# Shaping a minibinder against a toxin-antitoxin system protein

The starting design is a 64-residue minibinder that lays two helices and an N-terminal loop against its target, a toxin-antitoxin system protein from Candidatus Magasanikbacteria bacterium RIFCSPHIGHO2_02_FULL_50_9b. All structures and changes in binding here come from computation, not measurement.

Target sequence: MEGKLFGEWNFLKQRLSAEAIAHFCREREIWVCSIGKNVGREQNGKREMFQRPVLVVRKFGSGIFFAIPLTSTVRCNDLFLQISGGSFLVLNQLKVFDMRRLIRKMRRLDECEFEYVMSQVRRVVFGK

Starting binder: QEEDDFEGDFGELSPEEFFQQFQQAVREIRENAADGDDTERDIKELVKFFFDFYIEAFREREEQ

Modelled complex:
Amino acid sequence: MEGKLFGEWNFLKQRLSAEAIAHFCREREIWVCSIGKNVGREQNGKREMFQRPVLVVRKFGSGIFFAIPLTSTVRCNDLFLQISGGSFLVLNQLKVFDMRRLIRKMRRLDECEFEYVMSQVRRVVFGK
Amino acid sequence: QEEDDFEGDFGELSPEEFFQQFQQAVREIRENAADGDDTERDIKELVKFFFDFYIEAFREREEQ
């Protein structure tokens, strides 16, 4: 049983890698993104892919991008930064994603706000 | 609300953890690339992104 599941998983992973990218993001855009793991494909009902808005930091031609997740939960510490629209960026969760996880574009930050966000991310990563 | 990933790790995003994301990005590029030319280009762009990120952080600390 487990061996069959791993075999199917590997095959499914290859199919996902071969699938065409339906959406392409740009820097500063906020997208609803599927954050679920690769294994989420096994069952799409209740454990379907968790969706969460992310702010795109940098994209690459191969279909990879870096992004920071957003949350609606208010947290009172320096790792959370509120942006226009009221959501909070989780500054310590900059992660790489595949563009096949993109679901829909929400909006785009202007350059001034984006640069402020990036300065705060750099402070969290390299500051004290 | 669909907000339960706080137990995810609100631990430190150190330079080491940022470098781990860089390493993961390299793996993702290699897995997704249709050919080797696109792979090399994306890795060069990724390296540039990493350096620019670090350089800007350094400049910002010097200006304080």
């Amino acid at each position: 049983m487990e061996g069959k599941l791993f075999g199917e998983w590997n095959f499914l992973k290859q199919r996902l890698s071969a699938e065409a990218i339906a959406h392409f993001c740009r820097e500063r855009e906020i997208w609803v993104c599927s954050i679920g793991k690769n294994v989420g494909r096994e069952q799409n009902g209740k454990r379907e892919m968790f969706q969460r808005p992310v702010l795109v930091v940098r994209k690459f031609g191969s279909g990879i991008f870096f992004a920071i997740p957003l949350t609606s939960t208010v947290r009172c510490n320096d790792l959370f930064l509120q942006i226009s629209g009221g959501s909070f960026l989780v500054l310590n969760q900059l992660k790489v994603f595949d563009m096949r996880r993109l679901i829909r574009k929400m909006r785009r930050l202007d350059e001034c706000e984006f640069e402020y966000v990036m300065s705060q991310v750099r402070r969290v990563v390299f500051g004290k | 609300q669909e907000e339960d990933d706080f137990e995810g790790d609100f631990g430190e995003l150190s330079p080491e953890e940022f470098f781990q994301q860089f390493q993961q990005a390299v793996r993702e590029i290699r897995e997704n690339a249709a050919d080797g030319d696109d792979t090399e280009r994306d890795i060069k762009e990724l390296v540039k992104f990493f350096f620019d990120f670090y350089i800007e952080a350094f400049r910002e600390r010097e200006e304080q």

On binder helix 1, F18, A25 and I29 cover target I64, F66, L94 and V96. On helix 2, binder L46 and F49 meet the strands around target F60 and F66, while binder F53 rests on the helix spanning target M118 to F126. Each candidate mutates the reference, the best design so far.

## 1. D35S+F49W

Following D35S+F49W, the target is predicted to be bound better than by the starting design. Binder loop position 35 makes no lasting target contact with either side chain. Binder W49 lies against target V57, R58 and F66, as phenylalanine does. Its larger ring may cover these strands more fully, but neither mutation is tested alone. Both carry forward.

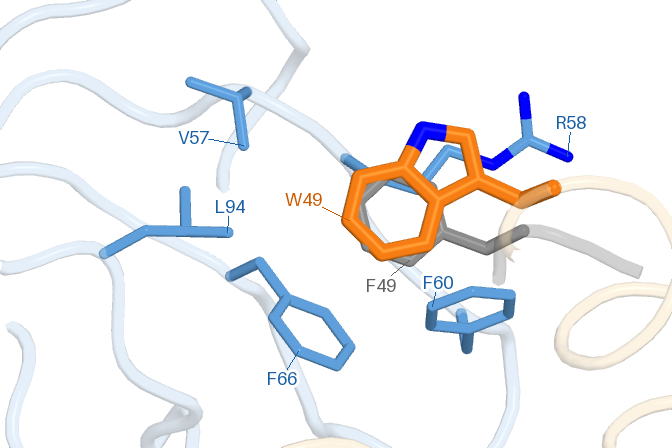
F49W near target V57, R58, F60 and F66, with the old side chain gray, the new one orange and target residues blue. Dashes in these pictures mark polar contacts in a single prediction; the discussion ignores those that don't recur across predictions.

## 2. D42E

Our calculations indicate that D42E is about neutral toward complex formation. On binder helix 2, D42 hydrogen-bonds to the backbone and side chain of target S62. The longer glutamate keeps these bonds and reaches the target G61 backbone, while binder N32 loses its bond to target D98. Either carboxylate seems to suit this target loop. The reference stays.

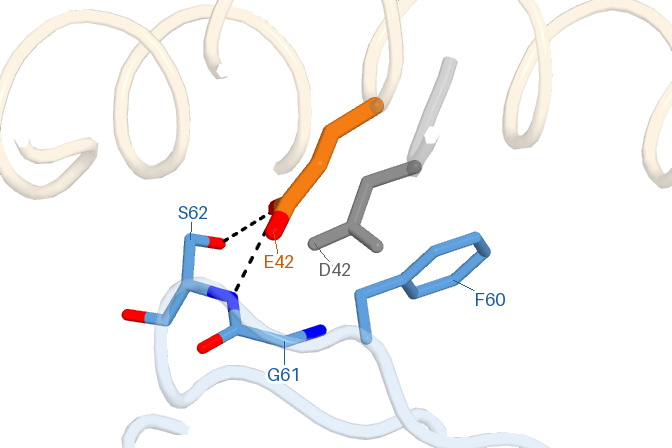
D42E beside target F60, G61 and S62.

## 3. E7S+D9S+D42T

Of the reference and the E7S+D9S+D42T variant, the better predicted binder is the reference, which stays. The new loop serines reach target R75 and R41, the former only faintly. Binder T42 touches target G61 but lacks aspartate's hydrogen bonds to target S62. That loss is a plausible cause, although the serines could also contribute.

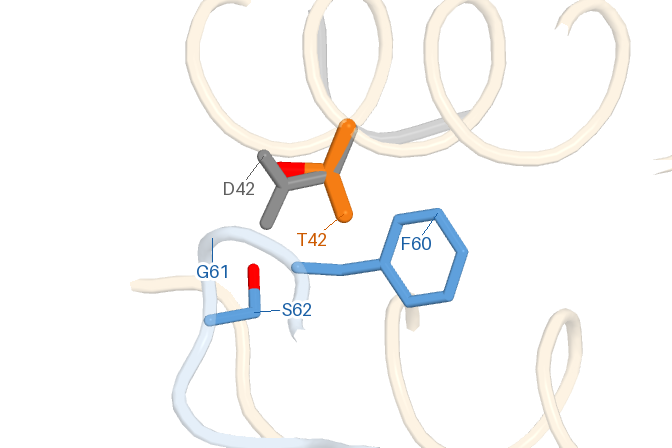
D42T beside target F60, G61 and S62.

## 4. F10L

Grafting F10L onto the reference leaves its predicted grip essentially unchanged. In the binder's loop, phenylalanine rests on target P69 and Q93, whereas leucine only grazes a patch including target F80, V90 and Q93. The aromatic ring appears dispensable, but the reference keeps F10.

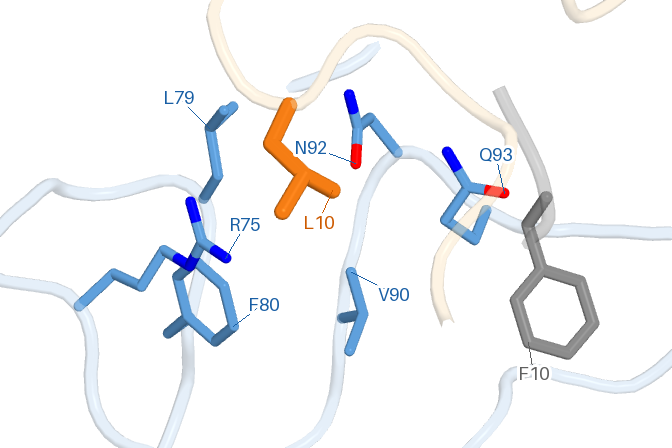
F10L near target F80, V90 and Q93, with the old binder overlaid on the new pose.

## 5. Q21V

With Q21V, the target is expected to be bound about as well as by the reference. On binder helix 1, Q21 leans on target K95 and hydrogen-bonds to the target V96 backbone. Valine's side chain cannot make that bond and merely brushes target F66, L94 and V96. New contacts from binder D42 to target F60 and G61 may compensate. The mutation is not kept.

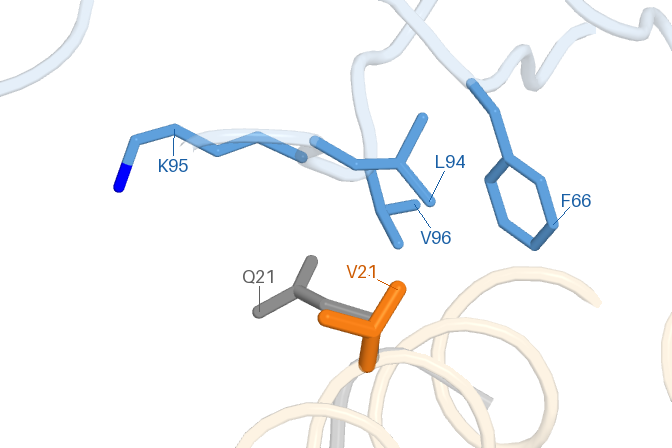
Q21V among target F66, L94, K95 and V96.

## 6. G8A

Calculations find G8A roughly neutral for binding. Neither residue at this binder loop position holds a contact with the target, so the added methyl group presumably has nothing to engage. The reference stands.

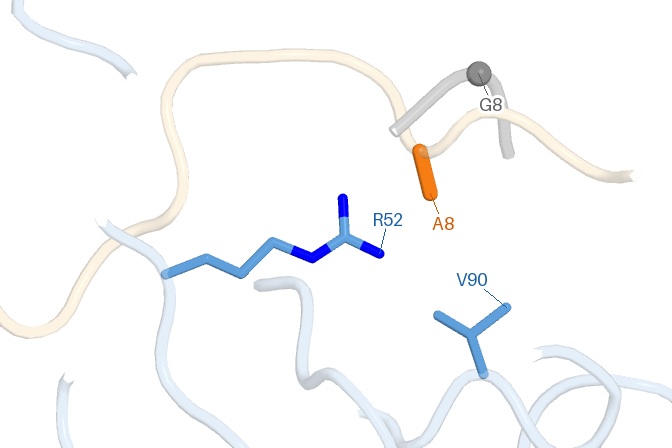
G8A with target R52 and V90, the old binder superimposed on the new pose.

## 7. E2V

Between the reference and the E2V variant, neither is clearly the better predicted binder. Near the binder's N terminus, glutamate skims target T73 and valine skims target T71. Such glancing contact probably makes the charge unimportant. The reference retains E2.

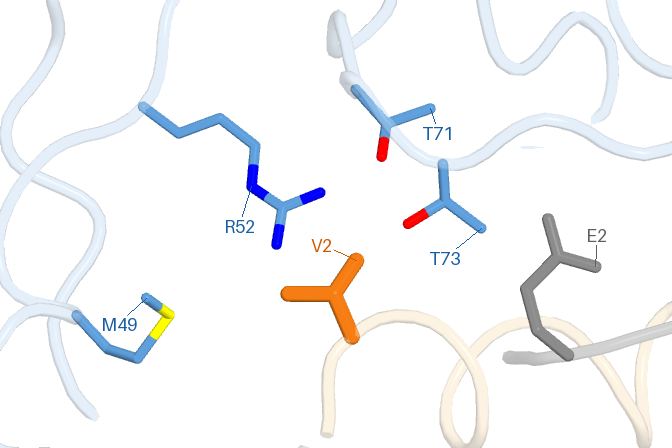
E2V near target T71 and T73, with the old binder overlaid on the new pose.

## 8. D42L

Introducing D42L loosens the reference's predicted grip, and the mutation is dropped. Leucine sits against target G61 and S62 but cannot reproduce aspartate's hydrogen bonds. The bond from binder N32 to target D98 also disappears, though candidates 2 and 5 tolerate that loss. Together, the glutamate, threonine and leucine variants suggest that binder position 42 needs to hydrogen-bond to target S62.

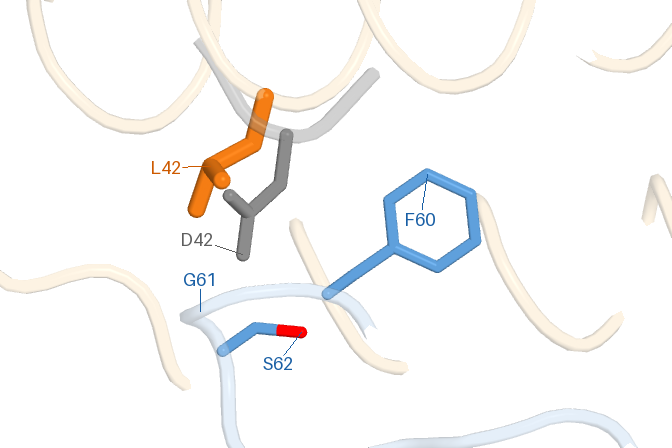
D42L beside target F60, G61 and S62.

## 9. P15G

After P15G, the target is predicted to be bound better than by the reference. Near the start of binder helix 1, proline presses on target F126; glycine only brushes target V125, and the binder shifts position. Local contacts do not explain the gain, but removing the rigid ring may let the helix settle more favorably. This becomes the reference.

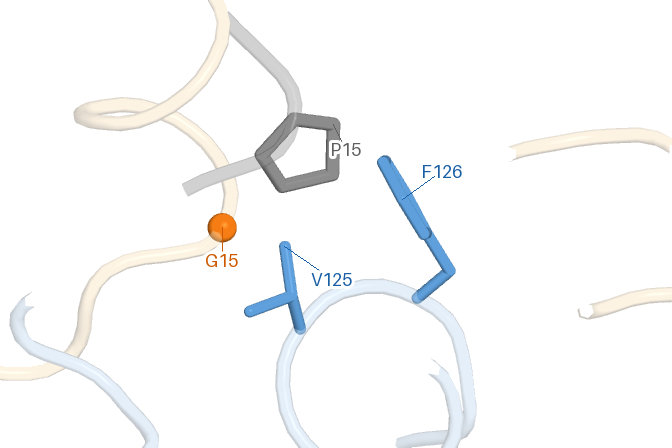
P15G next to target V125 and F126.

## 10. S14G+E28L+R61A

Our calculations indicate that S14G+E28L+R61A favors complex formation. On binder helix 1, E28 places a negative charge near target D98. Leucine removes that likely repulsion and meets the nonpolar target I64 and V96. Binder position 14 grazes target V125 either way. On helix 2, R61A trades a hydrogen bond to the target G127 backbone for contact with target F126.

The binder shifts again, its N32 bonding to the target S62 backbone and its W49 reaching target F60. E28L has the clearest chemical rationale, but its share is not isolated. All three carry forward.

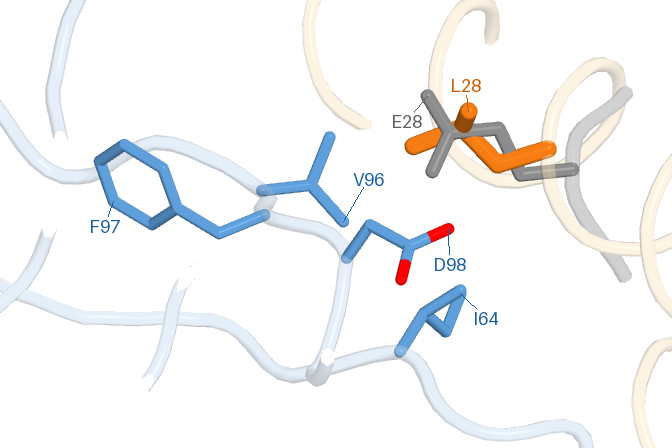
E28L among target I64, V96, F97 and D98.

## 11. D5E+D37E+E62A

Of the reference and the D5E+D37E+E62A variant, neither is predicted to bind appreciably better. Binder loop residues E5 and F6 gain backbone hydrogen bonds to target Q93, while binder D42 loses touch with target G61. Helix 2 positions 37 and 62 remain unengaged. Extra bonds from the loop apparently need not strengthen the modelled complex. The reference stays.

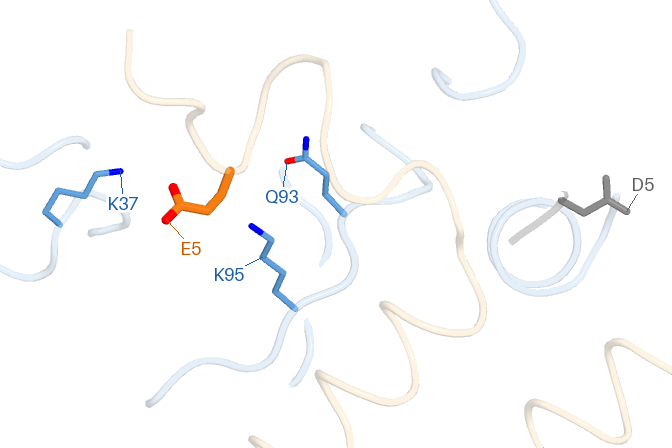
D5E near target K37, Q93 and K95, with the old binder overlaid on the new pose.

## 12. F50Y

Adding F50Y to the reference improves its predicted grip. The mutation places a hydroxyl on an aromatic ring in binder helix 2, yet neither residue consistently touches the target. The contacts leave this gain unexplained. Y50 joins the reference.

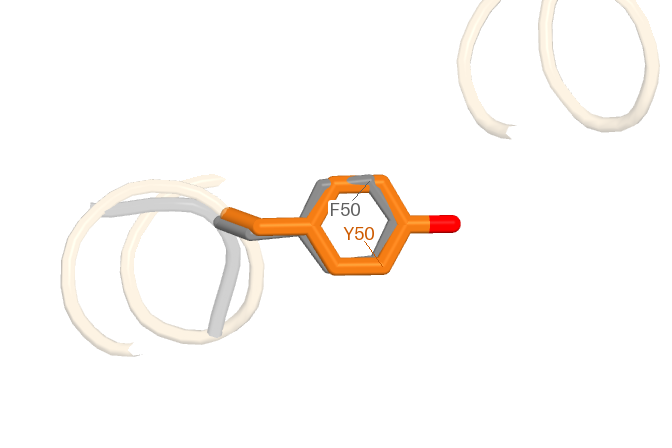
F50Y, with no target residue near enough to draw.

## 13. L46Q

Following L46Q, the target is expected to be bound far worse than by the reference. On binder helix 2, L46 nestles against target F60 and F66. The variant cannot be placed reliably, so its contacts are unknown. A polar amide would probably give up water between these rings without finding hydrogen-bond partners. L46 stays.

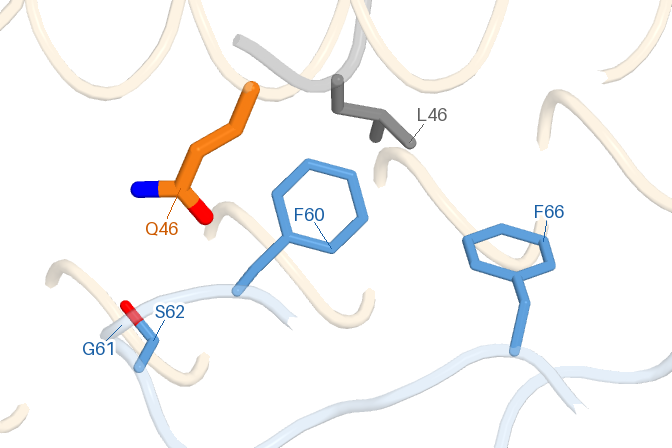
L46Q near target F60 and F66, with the variant superimposed on the earlier design's pose.

## 14. Q20E

By calculation, Q20E has little effect on complex formation. Neither side chain at this binder helix 1 position engages the target steadily, which may explain why the added charge is tolerated. The reference is unchanged.

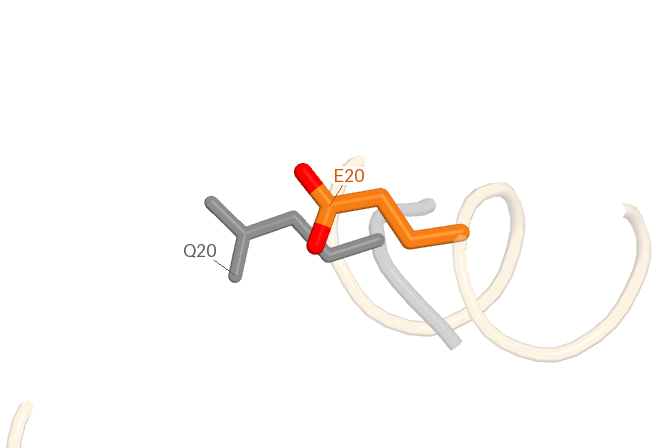
Q20E, with no target residue close enough to show.

## 15. N32K+E56R

Between the reference and the N32K+E56R variant, the reference is by far the better predicted binder, and it stays. On binder helix 1, N32 hydrogen-bonds to target D98 and the target S62 backbone; on helix 2, E56 lies against target R122. The variant yields no trustworthy placement. Lost hydrogen bonds and charge repulsion are plausible causes, but the mutations' effects cannot be separated.

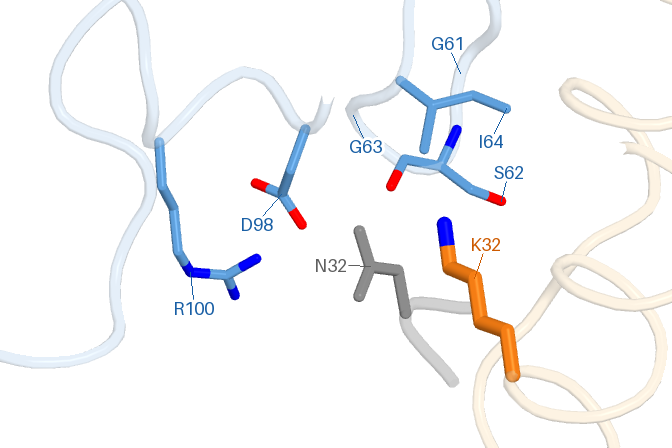
N32K near target S62, D98 and R100, with the variant overlaid on the earlier design's pose.

## 16. Q24L+N32K+E56R

Grafting Q24L+N32K+E56R onto the reference loosens its predicted grip. On binder helix 1, L24 contacts target V96, as glutamine does. Binder K32 forms a salt bridge with target D98 but gives up target S62 and approaches the positive target R100. Binder R56 likewise faces a like charge in target R122.

The setback is smaller than in candidate 15, which differs only by Q24L. Leucine may therefore suit the nonpolar target V96, at least in this background. None of the three is kept.

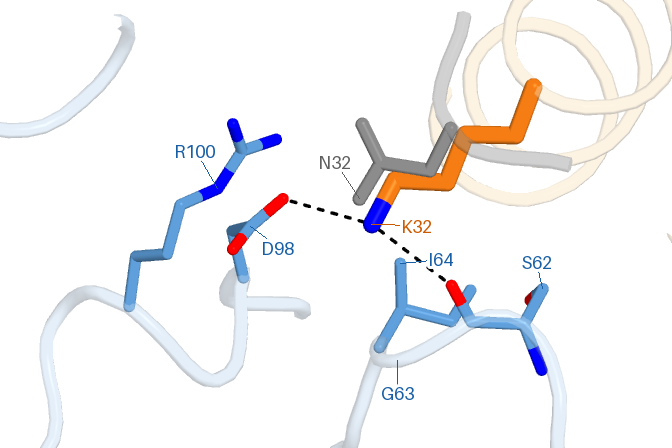
N32K among target S62, I64, D98 and R100.

## The resulting design

The best design is candidate 12, carrying S14G+P15G+E28L+D35S+F49W+F50Y+R61A. It is predicted to bind far better than the start, and its interface is modelled with confidence.

Final binder: QEEDDFEGDFGELGGEEFFQQFQQAVRLIRENAASGDDTERDIKELVKWYFDFYIEAFREAEEQ

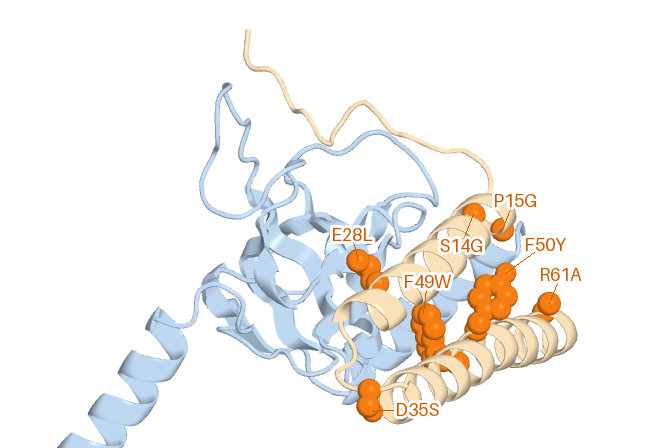
The final complex, with the target pale blue, the binder pale orange and side chains that differ from the start as orange spheres.

## What this target wants

The predictions favor nonpolar coverage of the target's strands: binder L46 and W49 against target F60 and F66, and binder A25, L28 and I29 around target I64 and V96. Binder aromatics F18, F53, Y54 and F58 cover the region of target V125 and F126, though no candidate tests them. Glycine is favored at binder position 15, where it ends up sharing a backbone hydrogen bond with target V125. Tyrosine is favored at binder position 50, for unclear reasons.

Around this core, the models prefer a carboxylate at binder position 42 for target S62, and support keeping binder N32 near target D98 and binder E56 and E60 near target R122. They argue against glutamine at binder position 46, losing the hydrogen bonds at 42, and making 32 and 56 positive together. Mutations in the binder's first ten residues show no predicted benefit.